The surface at issue on the BclA protein, from Caudoviricetes, was a stretch of beta strands bordered by loops, with nonpolar and charged side chains lying close together. The binder set against it was a helical minibinder of 63 residues.

Target sequence: MSNNNCRNRYYKSAQTAYNNTAQAYAAAGTQINIEGNLATNTGCSIDTQTGGFNINDTGLYRISYNVTHTPSAAGVAIVQLYNGASALPCAISQETVAADSVYTTHVETVLYLAACCAIRPAISAQISGVAGTINHVCASAVRLA

Starting binder: GRRIMDGMSREERRAVMEELARRILAAYRRGEEVELTEREERILMEMGNYPEENRFFTEYFRQ

Predicted starting complex, target first:
Amino acid sequence: MSNNNCRNRYYKSAQTAYNNTAQAYAAAGTQINIEGNLATNTGCSIDTQTGGFNINDTGLYRISYNVTHTPSAAGVAIVQLYNGASALPCAISQETVAADSVYTTHVETVLYLAACCAIRPAISAQISGVAGTINHVCASAVRLA
Amino acid sequence: GRRIMDGMSREERRAVMEELARRILAAYRRGEEVELTEREERILMEMGNYPEENRFFTEYFRQ
């Protein structure tokens, strides 16, 4: 958010972003890019970026990803949310998949996130376990408190 | 430092999470700010380290 009026710090913030351009992913792990296409942009607590969301204010946030993808191999596909380099243990989906079938995976968590000084939580998602193509992603973040 | 939630039984953690979720959701639905004590804020910060409690809390907000 680059609006001068964001100094008011209204706590009800919501961001929704999507990417419907194909993204290749590898079994070792690939960041899911949301490209900053905003469908909803209210408040100042959340900035959307290519890889996810930057959190500007300490608070309680609901964060969700919906990922539609086509694996190129059978196996277990994993979608995991992160704060920076740290995996969020409650925000993971693991699914047994077949090659060349389409799957939609939902990952969601509610977390209290501390933002201090110049350090901001940076929420992102990775897909791993099998290789394939991300067909579509829609991600949202909502400040609840 | 020892986490506040490490001093609770599983049942106590669940009860605290449920009470906090109920209060926060009610305030959110009314468009009101929820009042949280310093202890409650610390508990919310800690819950990401407790997968079962965090999952319960997250699912509560799916209603």

Every complex here was modeled, and every binding outcome was predicted from those models rather than measured. Each candidate was made from the best design up to that point, which I call the parent sequence, and compared with it.

The I24->V candidate was predicted to bind less well than the parent sequence. The substitution shortened a branched nonpolar side chain in helix 1 by one carbon. Neither this candidate nor the starting binder settled into a reliable position on the target, so no contact could explain the drop, and isoleucine stayed.

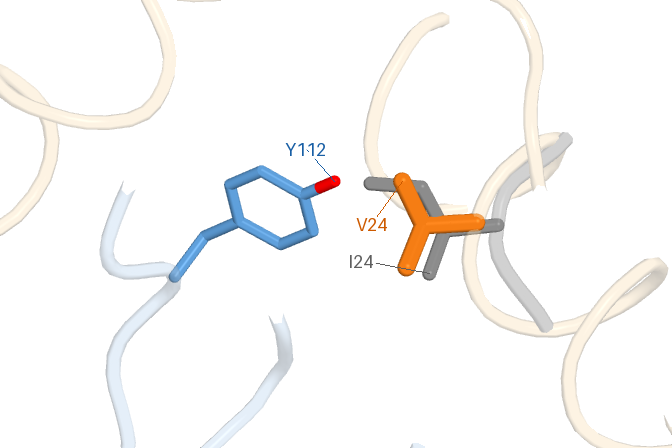
Binder I24->V near target Y112, with the old binder laid onto the new pose, the old side chain in gray, the new one in orange and the target in blue. The close-ups each come from a single predicted structure, whose polar contacts are dashed; the text goes by what most predictions agree on, which may be fewer bonds.

R55->A + T58->A looked, in the modeling, like a worse binder than the parent sequence. Two polar side chains in helix 3 were cut back to methyl groups. With the binder's placement still uncertain, the loss could not be traced to either position, and the pair was dropped.

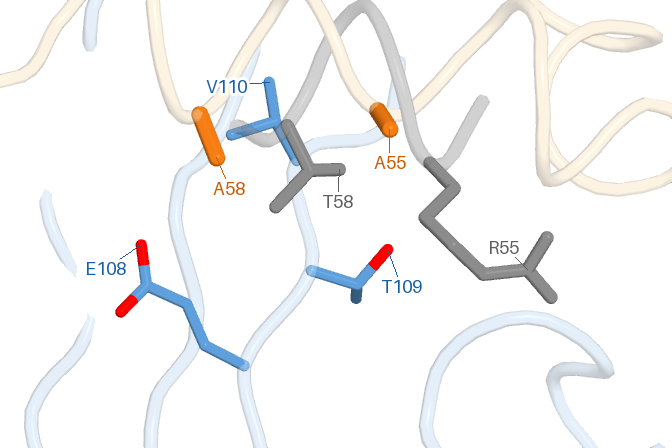
Binder R55->A + T58->A, with target E108, T109 and V110.

The binder bearing M45->R was expected to engage the target about as tightly as the parent sequence did. Exchanging a flexible nonpolar side chain in helix 2 for a positively charged one left the docking unresolved, and the starting sequence remained the parent.

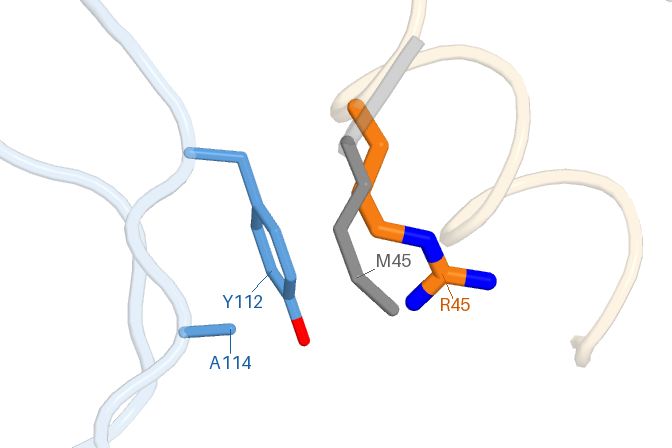
Binder M45->R, with target Y112 and A114.

Once N54->M was in the sequence, predicted affinity was higher. The binder now had a credible position on the target, in which the new methionine in helix 3 rested against C90 in a target loop. Asparagine's short polar amide is costly to bury without a partner, whereas methionine can drape over a cysteine, which plausibly explained the gain. M54 was carried forward.

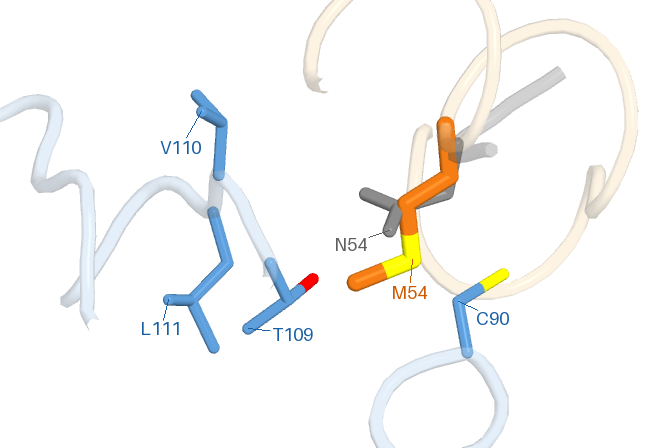
Binder N54->M, with target C90, T109, V110 and L111.

With M45->I + M54->R included, the binder was predicted to fall far below the parent sequence. Binder M45 had lain against target Y112 and binder M54 against target C90, and after the change the complex was no longer well defined. A charge beside the cysteine may have been unwelcome, or the stiffer isoleucine may have fitted the tyrosine poorly, but the two effects could not be separated. Both methionines stayed.

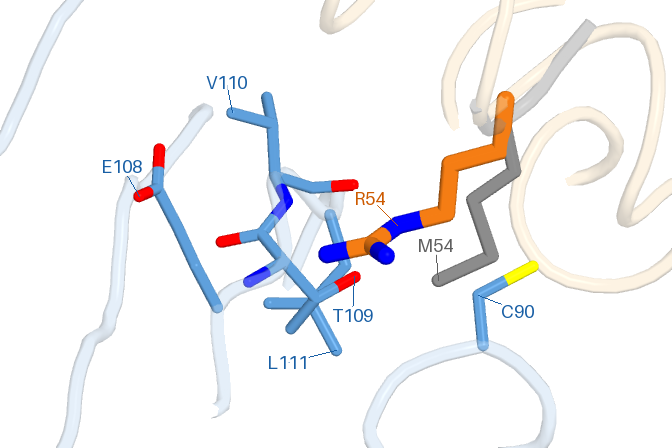
Binder M54->R, laid onto the earlier design's pose, with target C90, E108, T109, V110 and L111.

The E41->W candidate's computed binding fell far short of the parent sequence's. The glutamate in helix 2 had leaned on target Y112, and with tryptophan there the binder could not be placed reliably. An aromatic ring can be a good neighbor for tyrosine, but this version of the binder apparently could not accommodate it. The substitution was set aside.

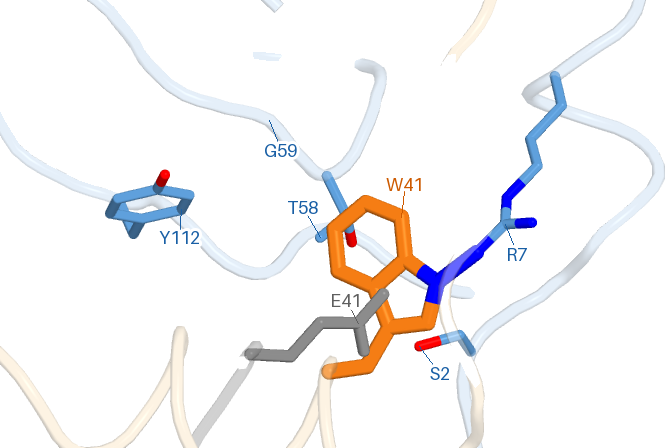
Binder E41->W, with target S2, R7, T58, G59 and Y112.

L44->I looked like a much worse binder than the parent sequence in the prediction. The leucine, also in helix 2, had been another partner of target Y112, and its isomer left the docking undetermined. Isoleucine branches closer to the backbone and is less comfortable in a helix, so shape may have mattered more than hydrophobicity here. L44 was kept.

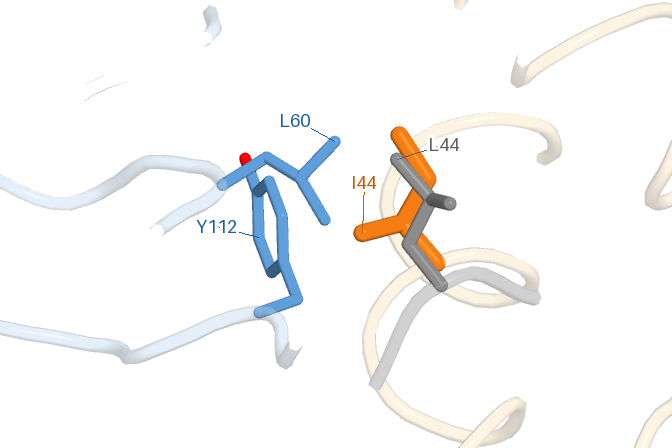
Binder L44->I, laid onto the earlier design's pose, with target L60 and Y112.

The binder bearing F57->M was predicted to hold the target more tightly than the parent sequence did. Phenylalanine in helix 3 had pressed against target L60 and V110, which methionine only grazed. Meanwhile binder I24, over in helix 1, gained a contact with target L144. One reading is that replacing a rigid ring with a pliable chain let the rest of the binder settle more favorably onto the strands. This candidate became the parent.

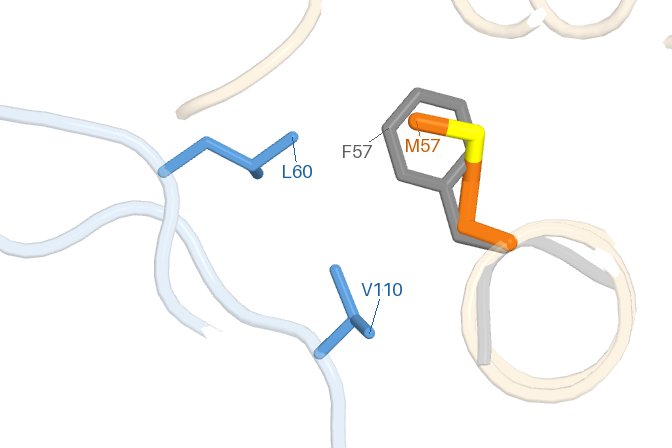
Binder F57->M, with target L60 and V110.

After E33->M + M54->L went in, computed affinity was lower. Binder E33, in a loop, had touched target Y11, while methionine lay against target Y10 and made a backbone hydrogen bond to target Y11. Leucine at binder position 54 still met target C90. These contacts did not account for the decline, and neither substitution was retained.

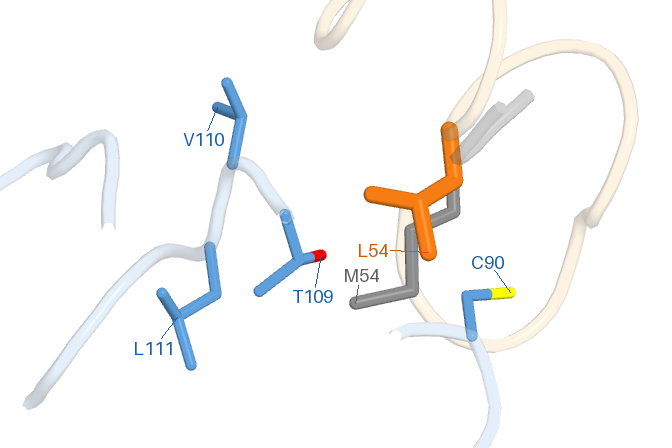
Binder M54->L, with target C90, T109, V110 and L111.

As long as it carried V34->A, the binder was expected to underperform the parent sequence. This loop valine had nestled against A145, the target's C-terminal residue, which alanine could scarcely reach. Binder Y28 picked up a backbone hydrogen bond to target K12, but that seemingly did not repay the lost nonpolar contact. Valine stayed.

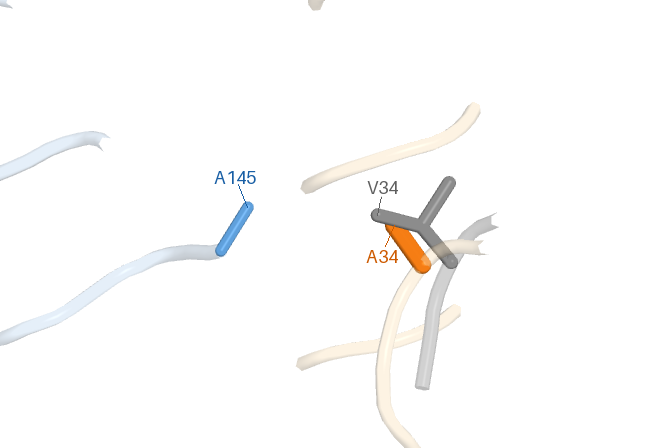
Binder V34->A, with target A145.

E41->W, now made on the parent sequence containing M57, gave predicted binding far below that parent's. The glutamate had been only brushing target Y112, yet replacing it again left the binder with no dependable placement. So slight a contact hardly explained so large a loss, which suggested that the new bulk or the missing charge was the difficulty. The parent was unchanged.

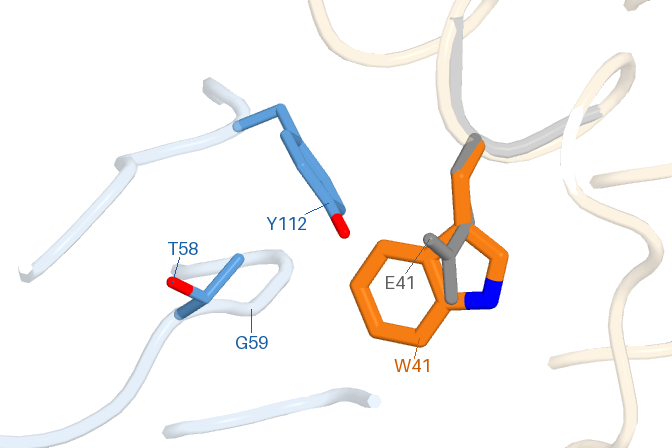
Binder E41->W, laid onto the earlier design's pose, with target T58, G59 and Y112.

M45->R + E53->L looked like a better binder than the parent sequence when modeled. Arginine kept the contact that methionine had made with target Y112, a pairing that suits its long stem and flat charged tip. Binder position 53, in helix 3, had no consistent partner on the target before or after. M45->R alone had made little difference in the starting binder, so the gain could have come from the leucine, from arginine in its new setting, or from both. Both were carried forward.

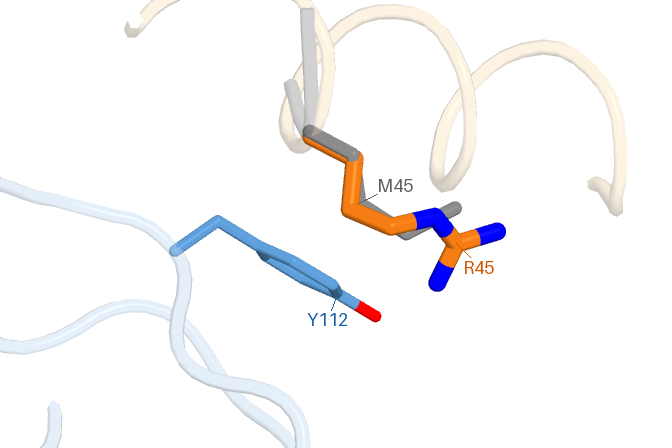
Binder M45->R, with target Y112.

The binder bearing E19->D was computed to engage the target far less tightly than the parent sequence did. This helix 1 glutamate had made no lasting contact with the target, yet shortening it left the whole complex in doubt. The interface offered no explanation, although aspartate is a poorer helix former and may have unsettled the binder's own fold. E19 was retained.

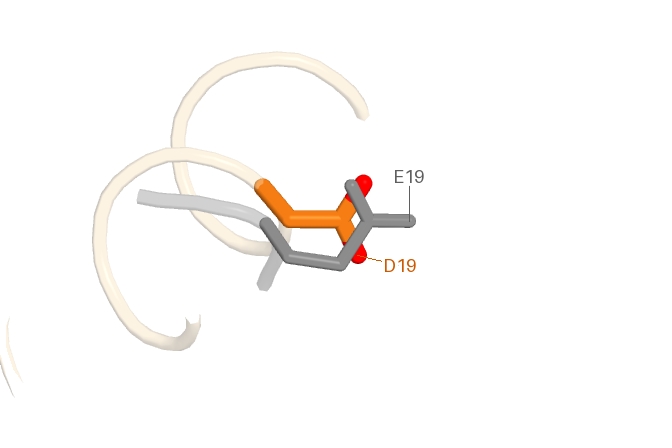
Binder E19->D, with no target residue near enough to be drawn.

Once E41->W + G48->Q was in the sequence, predicted affinity was far higher. Where glutamate had just skimmed target Y112, tryptophan spread across target G59, Y112 and A145. Binder V34 gave up its contact with target A145 and binder L44 its contact with target Y112, as though the broad ring had taken over their work. Binder position 48 stayed off the target both as glycine and as glutamine.

Tryptophan alone had twice been very damaging, so its surroundings evidently mattered. Glutamine may have steadied helix 2 by replacing a flexible glycine, or the recently acquired R45 and L53 may have helped, but no candidate distinguished these possibilities. The pair joined the parent sequence together.

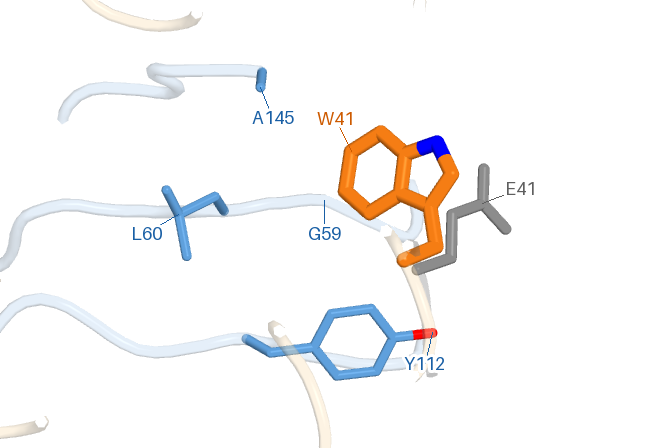
Binder E41->W, with target G59, L60, Y112 and A145.

With Y28->E + M57->E included, the binder was expected to trail the parent sequence by a wide margin. Binder Y28 in helix 1 had covered target V142 and L144, and binder M57 by now sat against target V110. No convincing complex survived the change. Both substitutions put negative charges where nonpolar target side chains had been covered, a likely penalty, though their shares of the loss were unknown. Neither was kept.

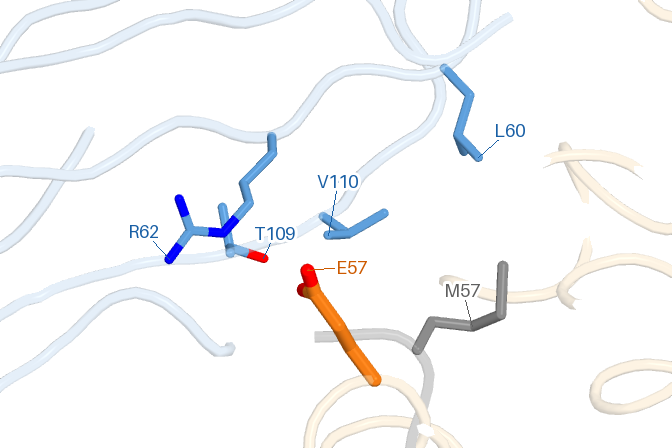
Binder M57->E, laid onto the earlier design's pose, with target L60, R62, T109 and V110.

The modeled binding of R45->M + F61->M was much poorer than that of the parent sequence. Binder R45 had rested on target Y112, while binder F61 in helix 3 had spanned target V110 and L144 and made a backbone hydrogen bond to target R62. Neither methionine found a stable partner. The binder shifted, separating its E33 from target Y10 and its M47 from target V110 and L111. Since methionine had served at position 45 earlier, losing the phenylalanine was a plausible cause, but it was never tested alone. The candidate was discarded.

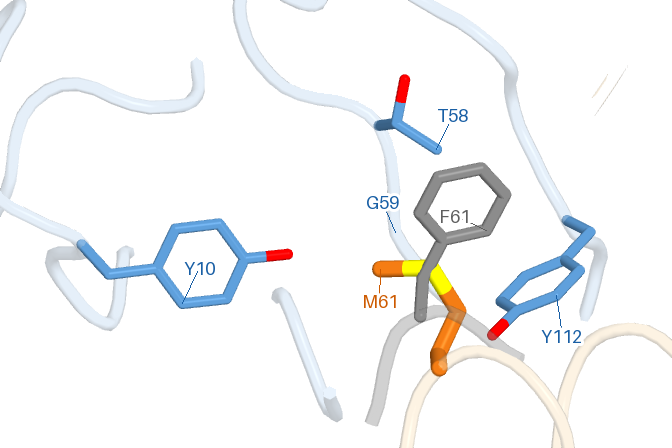
Binder F61->M, with the old binder laid onto the new pose, alongside target Y10, T58, G59 and Y112.

Y28->F + M57->K looked, by prediction, like a far worse binder than the parent sequence. Binder Y28 had contacted target V142 and L144, and binder M57 target V110, but the candidate had no trustworthy docking. Phenylalanine preserved the ring, whereas lysine brought a charge toward a nonpolar patch, making it the likelier culprit. A role for the tyrosine hydroxyl could not be excluded, and both parent residues stayed.

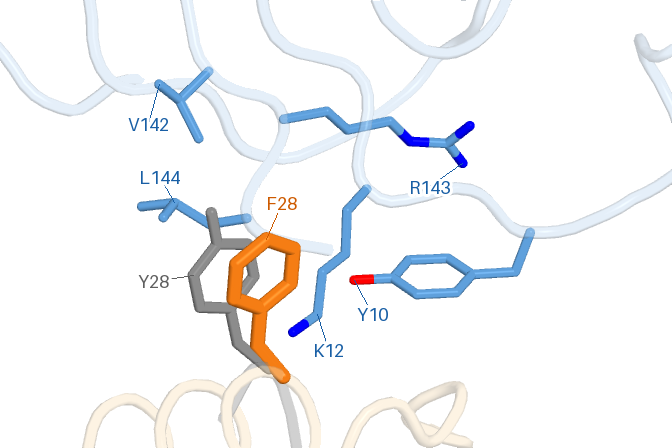
Binder Y28->F, laid onto the earlier design's pose, with target Y10, K12, V142, R143 and L144.

The binder bearing R55->S + M57->F was predicted to grip the target less tightly than the parent sequence did. Serine lost the arginine's faint contact with target C90, and phenylalanine reached target L60 as well as V110. Elsewhere, binder W41 came away from target G59, and binder M47 from target V110 and L111. This fitted the earlier hint that a ring at position 57 gained local contact at the expense of the wider fit, although the serine may have contributed. The pair was not adopted.

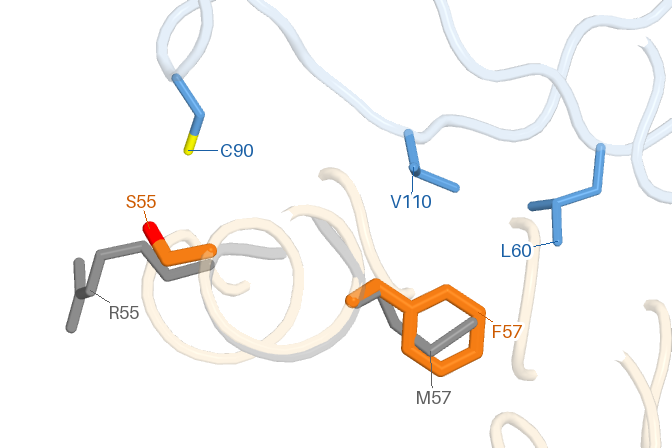
Binder R55->S + M57->F, with target L60, C90 and V110.

With M47->I in the sequence, expected affinity was lower. The helix 2 methionine had reached target V110 and L111, while isoleucine made no sustained contact. Binder W41 also lost target G59, binder F61 lost its backbone hydrogen bond to target R62, and binder R62 no longer lay against target E108. The shorter, branched side chain probably could not reach the strand and disturbed the seating around it. M47 stayed.

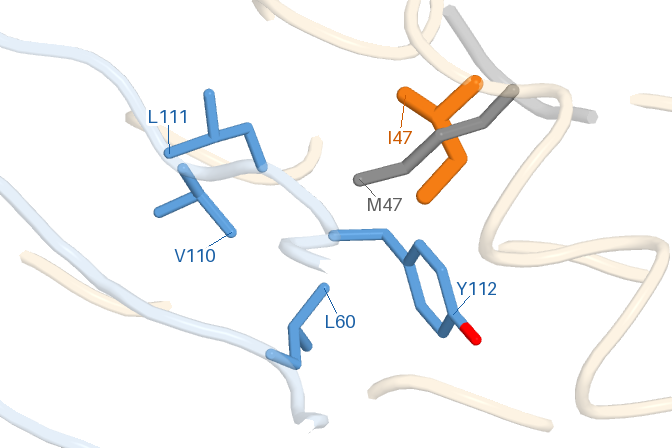
Binder M47->I, with target L60, V110, L111 and Y112.

The best design overall was therefore the one produced by E41->W + G48->Q, which also carried N54->M, F57->M and M45->R + E53->L. It was predicted to bind far better than the starting binder, and its interface was modeled with confidence.

Final binder: GRRIMDGMSREERRAVMEELARRILAAYRRGEEVELTEREWRILREMQNYPELMRFMTEYFRQ

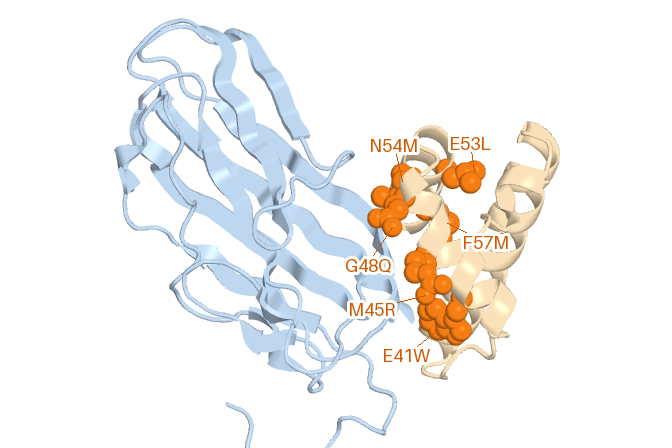
The whole final complex, with the target in pale blue, the binder in pale orange and the side chains that differ from the start as orange spheres.

Taken together, the predictions favored a binder that covered the target's nonpolar strand residues with a mix of flexible and aromatic side chains. Methionine was preferred at binder position 47 against target V110 and L111, at position 54 against target C90, and at position 57 against target V110. Binder I24 met target L60, L144 and A145, binder Y28 covered target V142 and L144, and binder F61 bridged target V110 and L144. Around target Y112, the favored arrangement was binder R45 with W41, although the tryptophan was tolerated only in a sequence that also held R45, Q48 and L53.

Polar groups completed the modeled interface. Binder T58 lay against target E108 and T109 and hydrogen bonded to the backbone of target V110, binder F61 made its backbone hydrogen bond to target R62, binder R62 formed a salt bridge with target E108, and binder E33 rested on target Y10.

On the binder, the predictions disfavored smaller side chains at positions 24 and 34, isoleucine at 44 and 47, phenylalanine at 57, and aspartate at 19, even though that position lay off the interface. Every candidate that put a charge at 54 or 57 also fared much worse, always alongside a second substitution, so the safer choice at those positions was an uncharged, flexible side chain.